The target is a response regulatory domain-containing protein from Jannaschia, possibly just one domain of it. Its site is largely helical, with nonpolar and aromatic side chains lying among polar and charged ones.

Target sequence: MIRPEPIVLVVGQCFETKNDYDMARKTLSREGIEMLRAADQHGAALRICEADPAVVLIDLTLKDGSPLAVADFCNYRRPDTRVILLRGGNLMADGSLFAHVGNAAALVSDQIPTGDLMALVAFHAGRRLTPA

Starting minibinder, 78 residues: SLSKEERAAELAQEARDKLKAEGGLDSEELRKLLRQFLKRARSSFEIFAAAEVFWEVGSDKDQAEIFNIAFKTAGKRQ

The two are predicted to dock like this:
């Protein structure tokens, strides 16, 4: 049975430039994966409900709202969706981040090359229906 | 002990029972009751499970505000 084309939702900026974003989108498109974007927590929540993404990539530098609350909402509403957390700079771990790391599919530095990030994202997009 | 999913289901069921018993709450009463339930929540699962119950019974206008309350509560409990 052919599965529907998986969707990746990117929340927040996630990429430094529009060129990086466009390259990421093209990379996923070549793998048969659609990429959608939400700028804030409200848009992310709507996309999580409406699109049933295979992966949600969350920029932890999201200014307006709480990226960890978005991750929690995703885990609540879409338990089979894989959440990847993209941490900025030299982020020090604390208690709330440790709790979310345990539930996330990955915690990744924003220093990762875009190609490597997209390979990880594509890998998880193919695995969302596999039991943990 | 109960999993976070089980606690969330219990809190949601209590919220459903309360809303059925009260009947006909206006927007202010609905939000006040929501906040009472959210004070009892100890995890984001409980917050969103309770909020979804209120979201289902609210008007379109209430739904947006319920959403904002739930996310703000979850964000503060990091």
């Amino acid at each position: 049975m052919i599965r529907p084309e998986p969707i990746v939702l990117v929340v927040g900026q996630c990429f430094e430039t529009k060129n990086d974003y466009d390259m990421a989108r093209k990379t996923l498109s070549r793998e048969g994966i659609e990429m959608l974007r939400a700028a804030d927590q409200h848009g992310a929540a709507l996309r999580i409900c409406e699109a049933d993404p295979a992966v949600v990539l969350i920029d932890l530098t999201l200014k307006d709202g709480s990226p960890l609350a978005v991750a929690d909402f995703c885990n609540y509403r879409r338990p089979d969706t894989r959440v990847i957390l993209l941490r900025g700079g030299n982020l020090m771990a604390d208690g709330s981040l440790f709790a979310h790391v345990g539930n996330a599919a990955a915690l990744v530095s924003d220093q990762i090359p875009t190609g490597d990030l997209m390979a990880l994202v594509a890998f998880h997009a193919g695995r969302r229906l596999t039991p943990a | 002990s109960l999993s976070k999913e089980e606690r969330a289901a219990e809190l949601a069921q209590e919220a459903r029972d309360k809303l059925k018993a009260e009947g006909g709450l206006d927007s202010e009463e609905l939000r006040k009751l929501l906040r009472q339930f959210l004070k009892r929540a100890r995890s984001s699962f409980e917050i969103f499970a309770a909020a979804e119950v209120f979201w289902e019974v609210g008007s379109d206008k209430d739904q947006a505000e319920i959403f904002n309350i739930a996310f703000k509560t979850a964000g503060k409990r990091q």

All structures and binding effects here are computed, and none is measured. The binder faces the target with helices 3 and 4. Every substitution is in the binder, and each mutant is compared with the parent sequence, the best design up to that point.

What does p.Phe48Met/p.Glu52Tyr/p.Gln78Met do? Phe48 lies against target Asp72, Phe73 and Tyr76, Glu52 hydrogen-bonds to that tyrosine, and the terminal Gln78 touches target Leu68. Predicted binding is reduced. Tyr52 reaches target Cys49 and Arg77 and Met78 adds target Ala69, but Met48 keeps only Phe73. The new contacts probably cannot repay the lost ring and hydrogen bond to Tyr76.

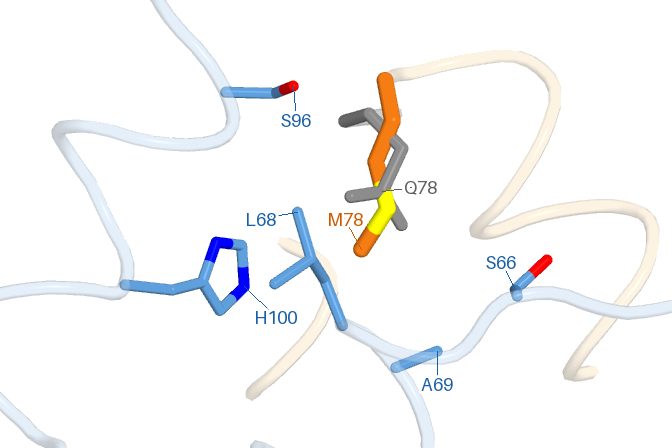
p.Gln78Met near target Leu68 and Ala69, with the old side chain gray, the new one orange and target residues blue. Here and below, any dashes link polar atoms that lie close in one sampled model; only those that persist from model to model count as bonds in the text.

How does p.Phe45Ser/p.Phe48Ile/p.Phe67Tyr fare? Phe45 covers target Asn75 and Tyr76 alongside Phe48, while Phe67 meets target His42, Ala45 and Phe73. This is a far poorer predicted binder, with no reliable placement on the target. Removing two aromatic rings from helix 3 may strip away too much packing.

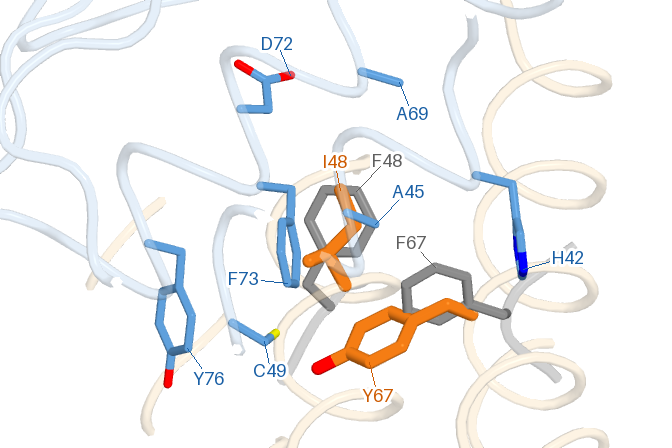
p.Phe67Tyr and p.Phe48Ile with target His42, Phe73 and Tyr76.

What follows from p.Lys4Leu/p.Ala49Tyr/p.Gln78Met? Lys4, in helix 1, has no lasting target contact, Ala49 sits against target Tyr76, and Gln78 touches target Leu68. Predicted binding is sharply reduced. The binder's position becomes uncertain, so crowding by Tyr49 is only a guess.

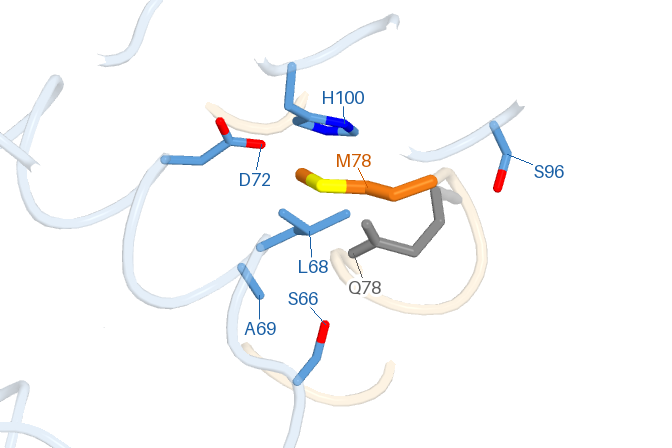
p.Gln78Met beside target Leu68, Asp72 and His100.

What about p.Ala51Met/p.Ala64Lys? Neither alanine, in helices 3 and 4 respectively, consistently reaches the target. Predicted binding is improved. Met51 now meets target Phe73, and Lys64 lies along target His42. The longer side chains probably bridge gaps at little cost to existing packing. This mutant becomes the parent sequence.

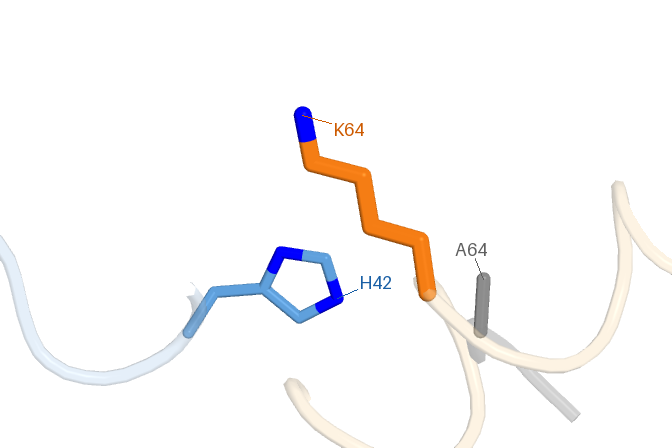
p.Ala64Lys next to target His42.

Where does p.Ala49Arg/p.Glu52Met/p.Lys64Ile lead? Ala49 and Glu52 both contact target Tyr76, Glu52 now also forms a salt bridge with target Arg77, and Lys64 touches target His42. The result is a much poorer predicted binder. All three positions still touch the target, but methionine cannot replace the glutamate's hydrogen bond and charge pair. Arg49 may also add unwelcome positive charge near Arg77.

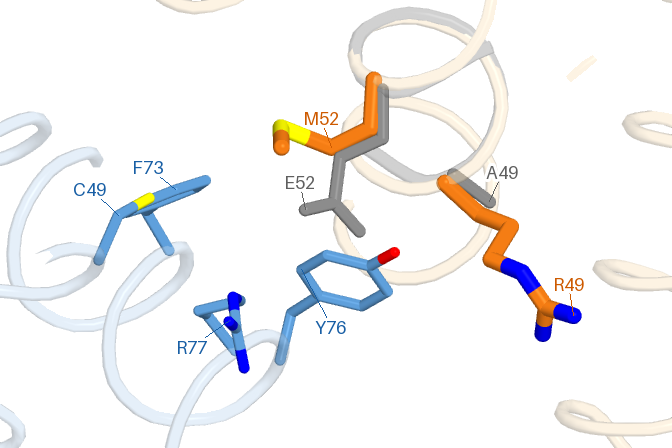
p.Glu52Met and p.Ala49Arg facing target Tyr76 and Arg77.

How does p.Phe45Trp/p.Phe67Val/p.Ala74Val compare? Phe45 rests on target Asn75 and Tyr76, Phe67 on target His42 and Ala45, and Ala74 grazes target Ala69. It is a better predicted binder and becomes the parent sequence. Trp45 keeps both partners, Val67 meets target Gln41 and His42, and Val74 packs against target Ala69 and Asp72. Binder Trp55 gains target Ala45 and Leu46, and Lys64 pairs with target Asp40, although Ser44 loses target Asp72. The smaller residue at 67 may help its neighbors settle, but no single substitution can be credited.

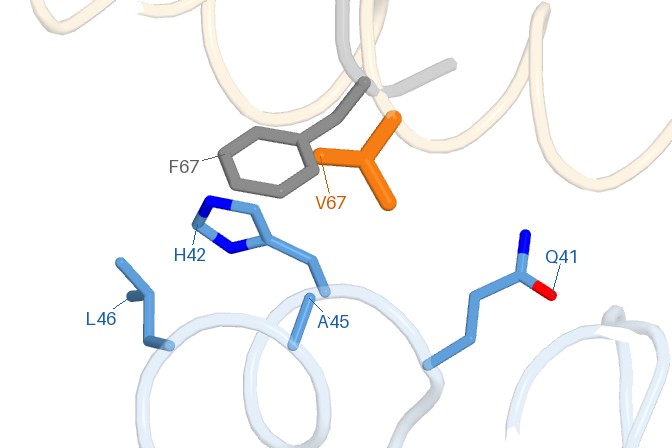
p.Phe67Val among target Gln41, His42, Ala45 and Leu46.

What happens with p.Phe48Ala/p.Trp55Thr/p.Gln78Arg? Phe48 holds its usual patch, Trp55 spans target Ala45, Leu46 and Cys49, and Gln78 hydrogen-bonds to target Asp72. Predicted binding is greatly reduced, and no dependable arrangement emerges. Shrinking two large aromatic residues probably leaves much of the nonpolar site uncovered.

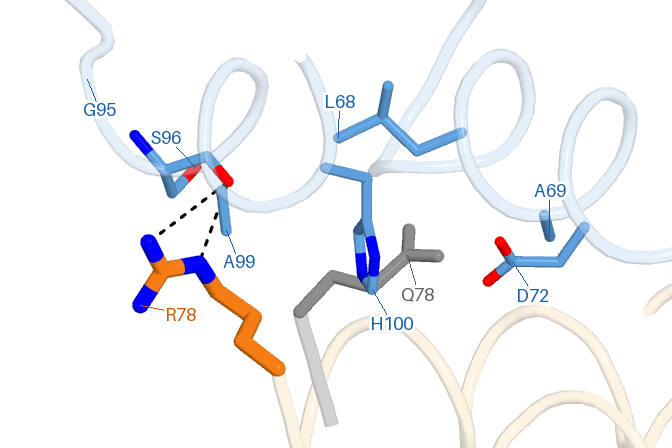
p.Gln78Arg near target Leu68, Asp72 and His100.

And p.Glu52Ile/p.Asn68Leu/p.Gln78Phe? The old residues hydrogen-bond to target Tyr76, Gln41 and Asp72, respectively. This mutant is a poorer predicted binder. Ile52 touches only target Phe73, binder Leu68 skims Gln41, and Phe78 finds no regular partner. Nonpolar side chains cannot supply the lost hydrogen bonds or the salt bridge to target Arg77, which likely explains the decline.

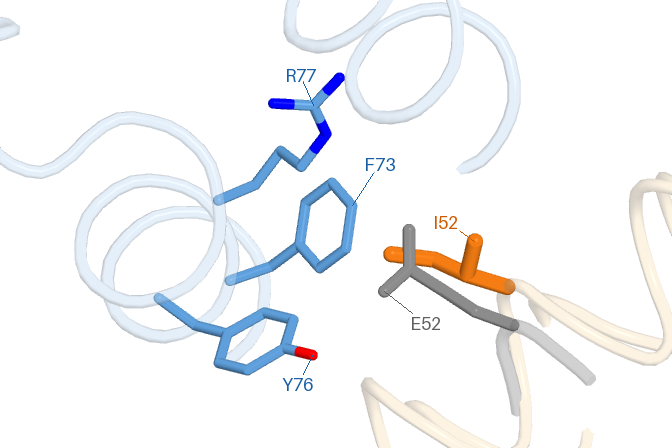
p.Glu52Ile with target Phe73, Tyr76 and Arg77.

What comes of p.Arg42Lys/p.Lys72Asn/p.Gly75Ala? Binder Arg42, in a loop, and Lys72, in helix 4, make no persistent target contact, and Gly75 brushes target Ser66. Predicted binding is improved, and all three are carried forward. Asn72 hydrogen-bonds to target Gln41, and binder Phe71 regains target Ala45, while the other two substitutions leave their contacts as they were. The amide pairing may help, as may alanine's greater preference for helices.

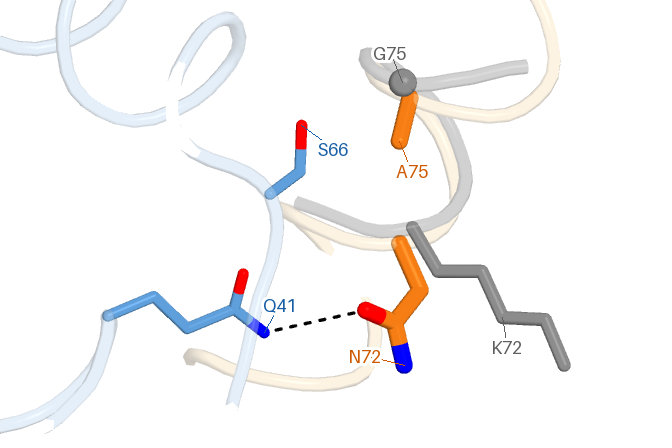
p.Lys72Asn and p.Gly75Ala beside target Gln41 and Ser66.

What is the effect of p.Met51Phe/p.Gln63Lys? Met51 leans on target Phe73, and Gln63 only just reaches target His42. Predicted binding is essentially unchanged, so the parent sequence stays. Both replacements keep the same contacts, suggesting that a ring at 51 can do methionine's job.

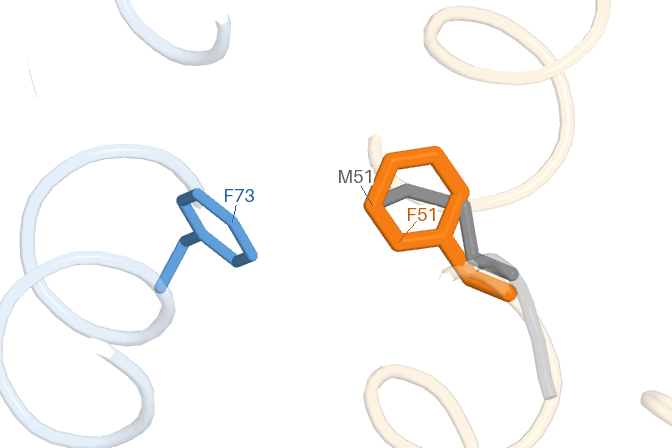
p.Met51Phe against target Phe73.

How does p.Phe48Lys/p.Asn68Ala turn out? Phe48 packs against target Asp72, Phe73 and Tyr76, and Asn68 hydrogen-bonds to target Gln41. The mutant is a far poorer predicted binder and cannot be placed with confidence. Burying a charge between aromatic rings is probably costly, and alanine cannot make the asparagine's bond.

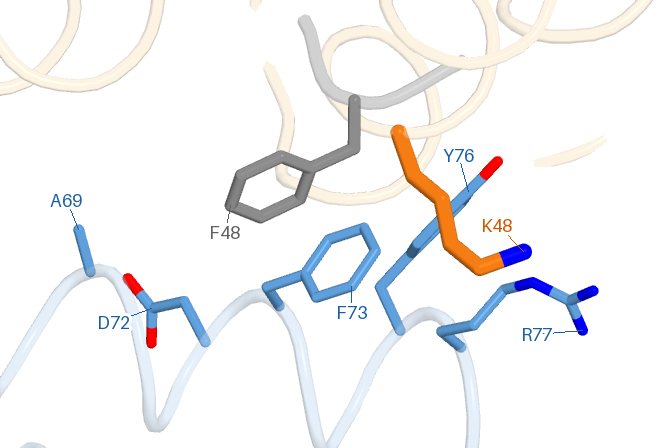
p.Phe48Lys, overlaid on the parent's pose, with target Asp72, Phe73 and Tyr76.

What does p.Trp45Leu/p.Trp55Phe/p.Ala75Tyr bring? Trp45 contacts target Tyr76, Trp55 covers target Ala45, Leu46 and Cys49, and Ala75 grazes target Ser66. Predicted binding is reduced. Leu45 keeps its partner and Tyr75 packs against Ser66, but Phe55 retains only Leu46, and binder Lys64 loses its salt bridge. Tryptophan's broader ring may be needed to span this patch.

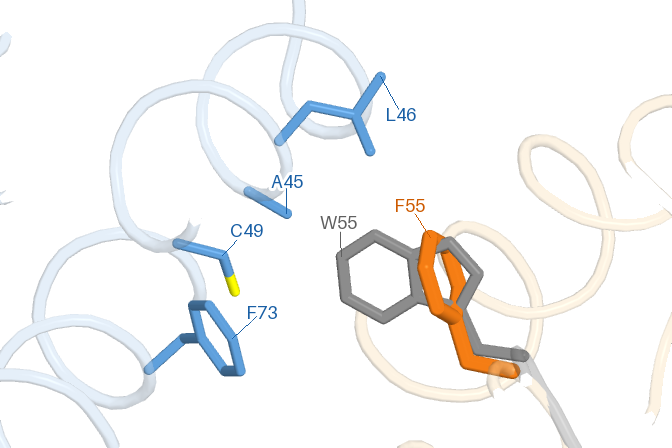
p.Trp55Phe over target Ala45, Leu46 and Cys49.

What about p.Trp45Arg/p.Glu52Asp/p.Val67Tyr? Trp45 and Glu52 flank target Tyr76, Glu52 pairs with target Arg77, and Val67 touches target His42. This is a poorer predicted binder. Arg45 and Asp52 still reach Tyr76, but aspartate seems too short for the salt bridge. Tyr67 adds target Ala45 and Phe73, perhaps at the expense of binder Trp55, which loses target Ala45 and Cys49.

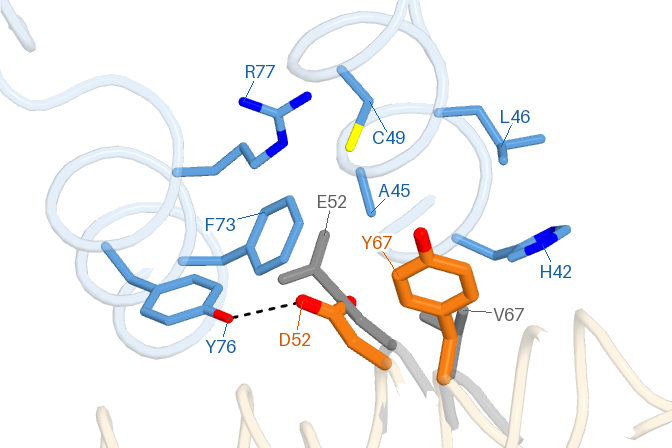
p.Val67Tyr and p.Glu52Asp with target His42, Phe73, Tyr76 and Arg77.

How does p.Ala49Met/p.Met51Leu/p.Asn72Phe fare? Ala49 now only skims target Tyr76, Met51 meets target Phe73, and Asn72 bonds to target Gln41. Predicted binding is reduced. Met49 packs against Tyr76 and Leu51 keeps Phe73, but Phe72 has no stable contact. The missing hydrogen bond is a plausible cause.

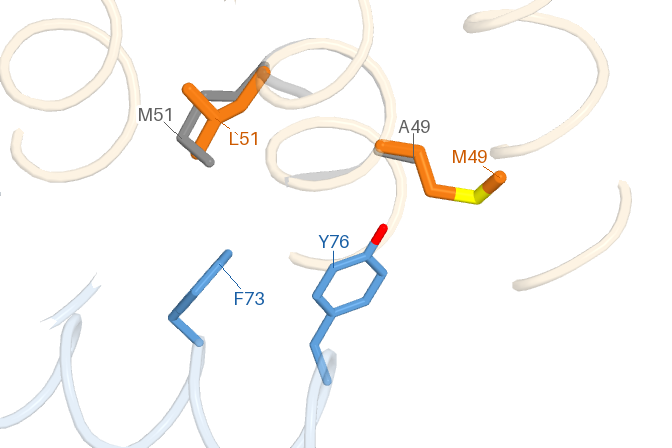
p.Met51Leu and p.Ala49Met near target Phe73 and Tyr76.

What follows from p.Phe48Tyr/p.Ala49Ile/p.Val74Met? Phe48 sits on target Asp72, Phe73 and Tyr76, Ala49 brushes the last of these, and Val74 contacts target Ala69. A much poorer predicted binder results. Tyr48 keeps all three partners and adds a hydrogen bond to Asp72, Ile49 gains nothing, and Met74 leaves Ala69. These contacts do not account for so large a drop.

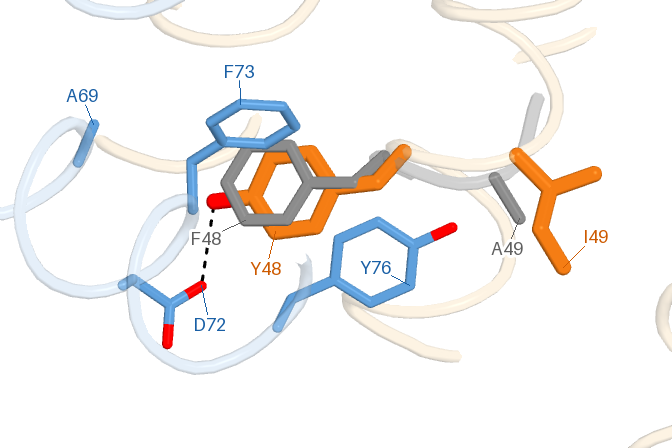
p.Phe48Tyr and p.Ala49Ile beside target Asp72, Phe73 and Tyr76.

Where does p.Phe48Met/p.Val67Gly lead? Phe48 has the same three partners, and Val67 rests on target His42. Predicted binding is strongly reduced. Met48 loses target Asp72, Gly67 makes no lasting contact, and binder Trp55 and Lys64 also lose partners. Glycine may both leave a gap and loosen helix 4.

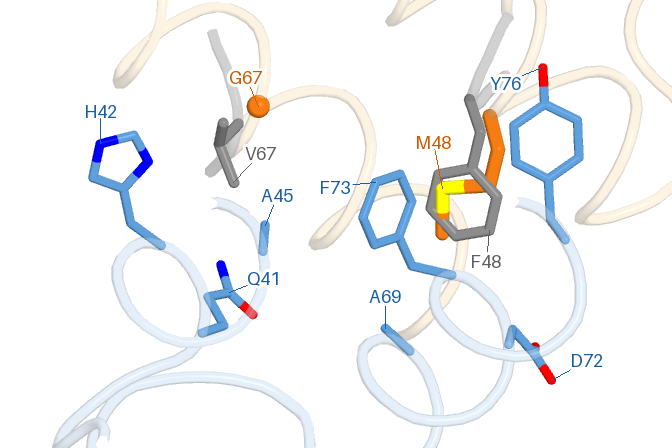
p.Phe48Met and p.Val67Gly with target His42, Asp72, Phe73 and Tyr76.

What happens with p.Glu52Tyr/p.Asn68Phe/p.Gln78Trp? Glu52 engages target Tyr76 and Arg77, Asn68 target Gln41, and Gln78 target Asp72 and His100, all through polar bonds. This is a far poorer predicted binder, and it shifts on the target. Tyr52 hydrogen-bonds to Arg77 but leaves Tyr76, Phe68 moves to target His42, and Trp78 finds no firm contact. The bulky rings probably disrupt the polar pairings that position the binder.

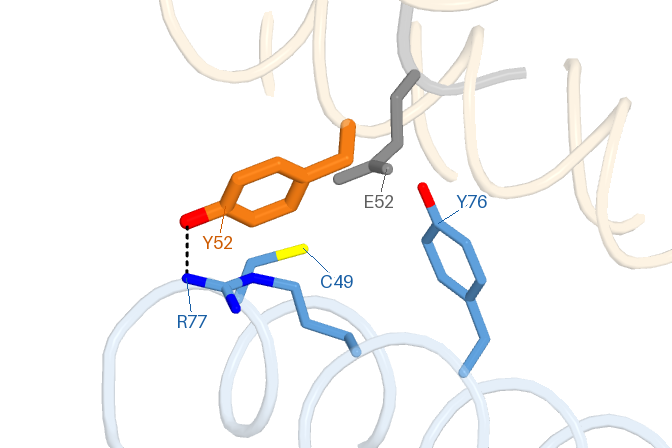
p.Glu52Tyr near target Cys49, Tyr76 and Arg77.

And p.Ala49Gly/p.Met51Ser/p.Lys64Trp? Ala49 grazes target Tyr76, Met51 touches target Phe73, and Lys64 contacts target His42 while pairing with target Asp40. Predicted binding is reduced. Ser51 falls short of Phe73, Trp64 keeps His42 without the salt bridge, and binder Trp55 trades its patch for Phe73. Lost packing and lost charge pairing may both contribute.

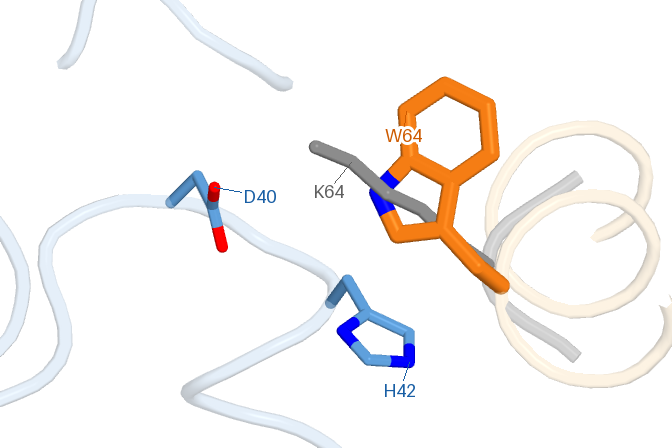
p.Lys64Trp beside target Asp40 and His42.

What does p.Phe48His/p.Val67Met do? Phe48 packs against target Asp72, Phe73 and Tyr76, and Val67 against target His42. Predicted binding is greatly reduced. His48 keeps those partners and hydrogen-bonds to Asp72 and the Phe73 backbone, while Met67 adds target Gln41 and Ala45. However, binder Lys64 loses its salt bridge, and a polar ring at 48 may give up more in shedding water than its bonds return.

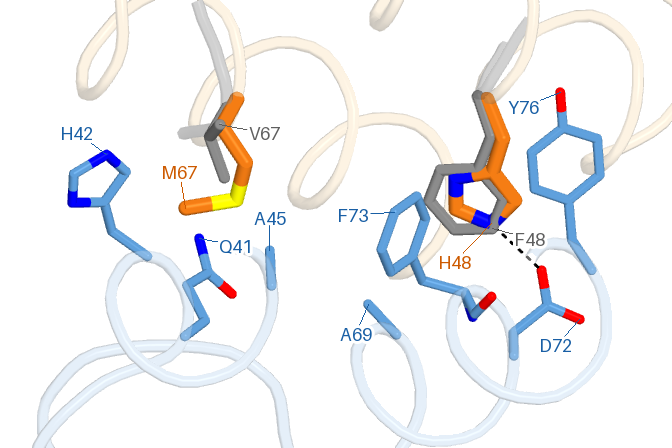
p.Phe48His and p.Val67Met with target His42, Asp72, Phe73 and Tyr76.

The best design overall combines p.Ala51Met/p.Ala64Lys, p.Phe45Trp/p.Phe67Val/p.Ala74Val and p.Arg42Lys/p.Lys72Asn/p.Gly75Ala. It is a far better predicted binder than the starting design, and its interface is modelled with confidence.

Final sequence: SLSKEERAAELAQEARDKLKAEGGLDSEELRKLLRQFLKRAKSSWEIFAAMEVFWEVGSDKDQKEIVNIAFNTVAKRQ

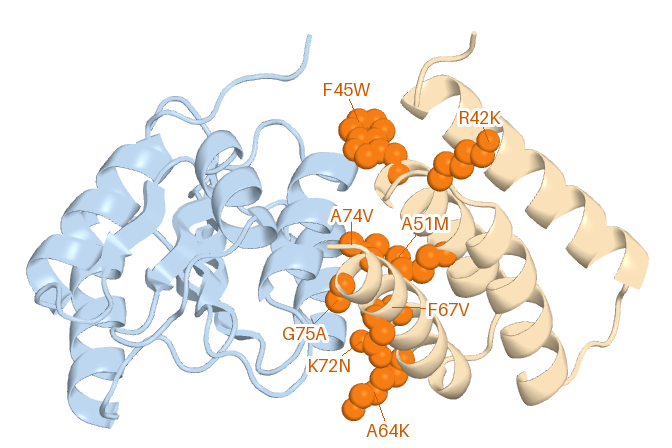
The final complex, with the target pale blue, the binder pale orange and side chains that differ from the start as orange spheres.

For this target, the predictions favor a nonpolar center. Binder Phe48 covers target Asp72, Phe73 and Tyr76, Trp45 adds to Tyr76, and methionine or phenylalanine at 51 meets Phe73. Trp55 spans target Ala45, Leu46 and Cys49, while Phe71, never substituted, lies against target Gln41, Ala45, Ala69, Val70 and Phe73. Compact valines at 67 and 74 fit against target His42 and Ala69.

Around that center, they favor matched polar side chains: binder Glu52 for target Tyr76 and Arg77, Lys64 for target Asp40, Asn68 and Asn72 for target Gln41, and Gln78 for target Asp72 and His100. They disfavor replacing Phe48 or Ala49, shrinking Trp55, and trading these polar residues for nonpolar bulk, even when new contacts appear. Because the substitutions always come in groups, each preference for a single position remains an inference.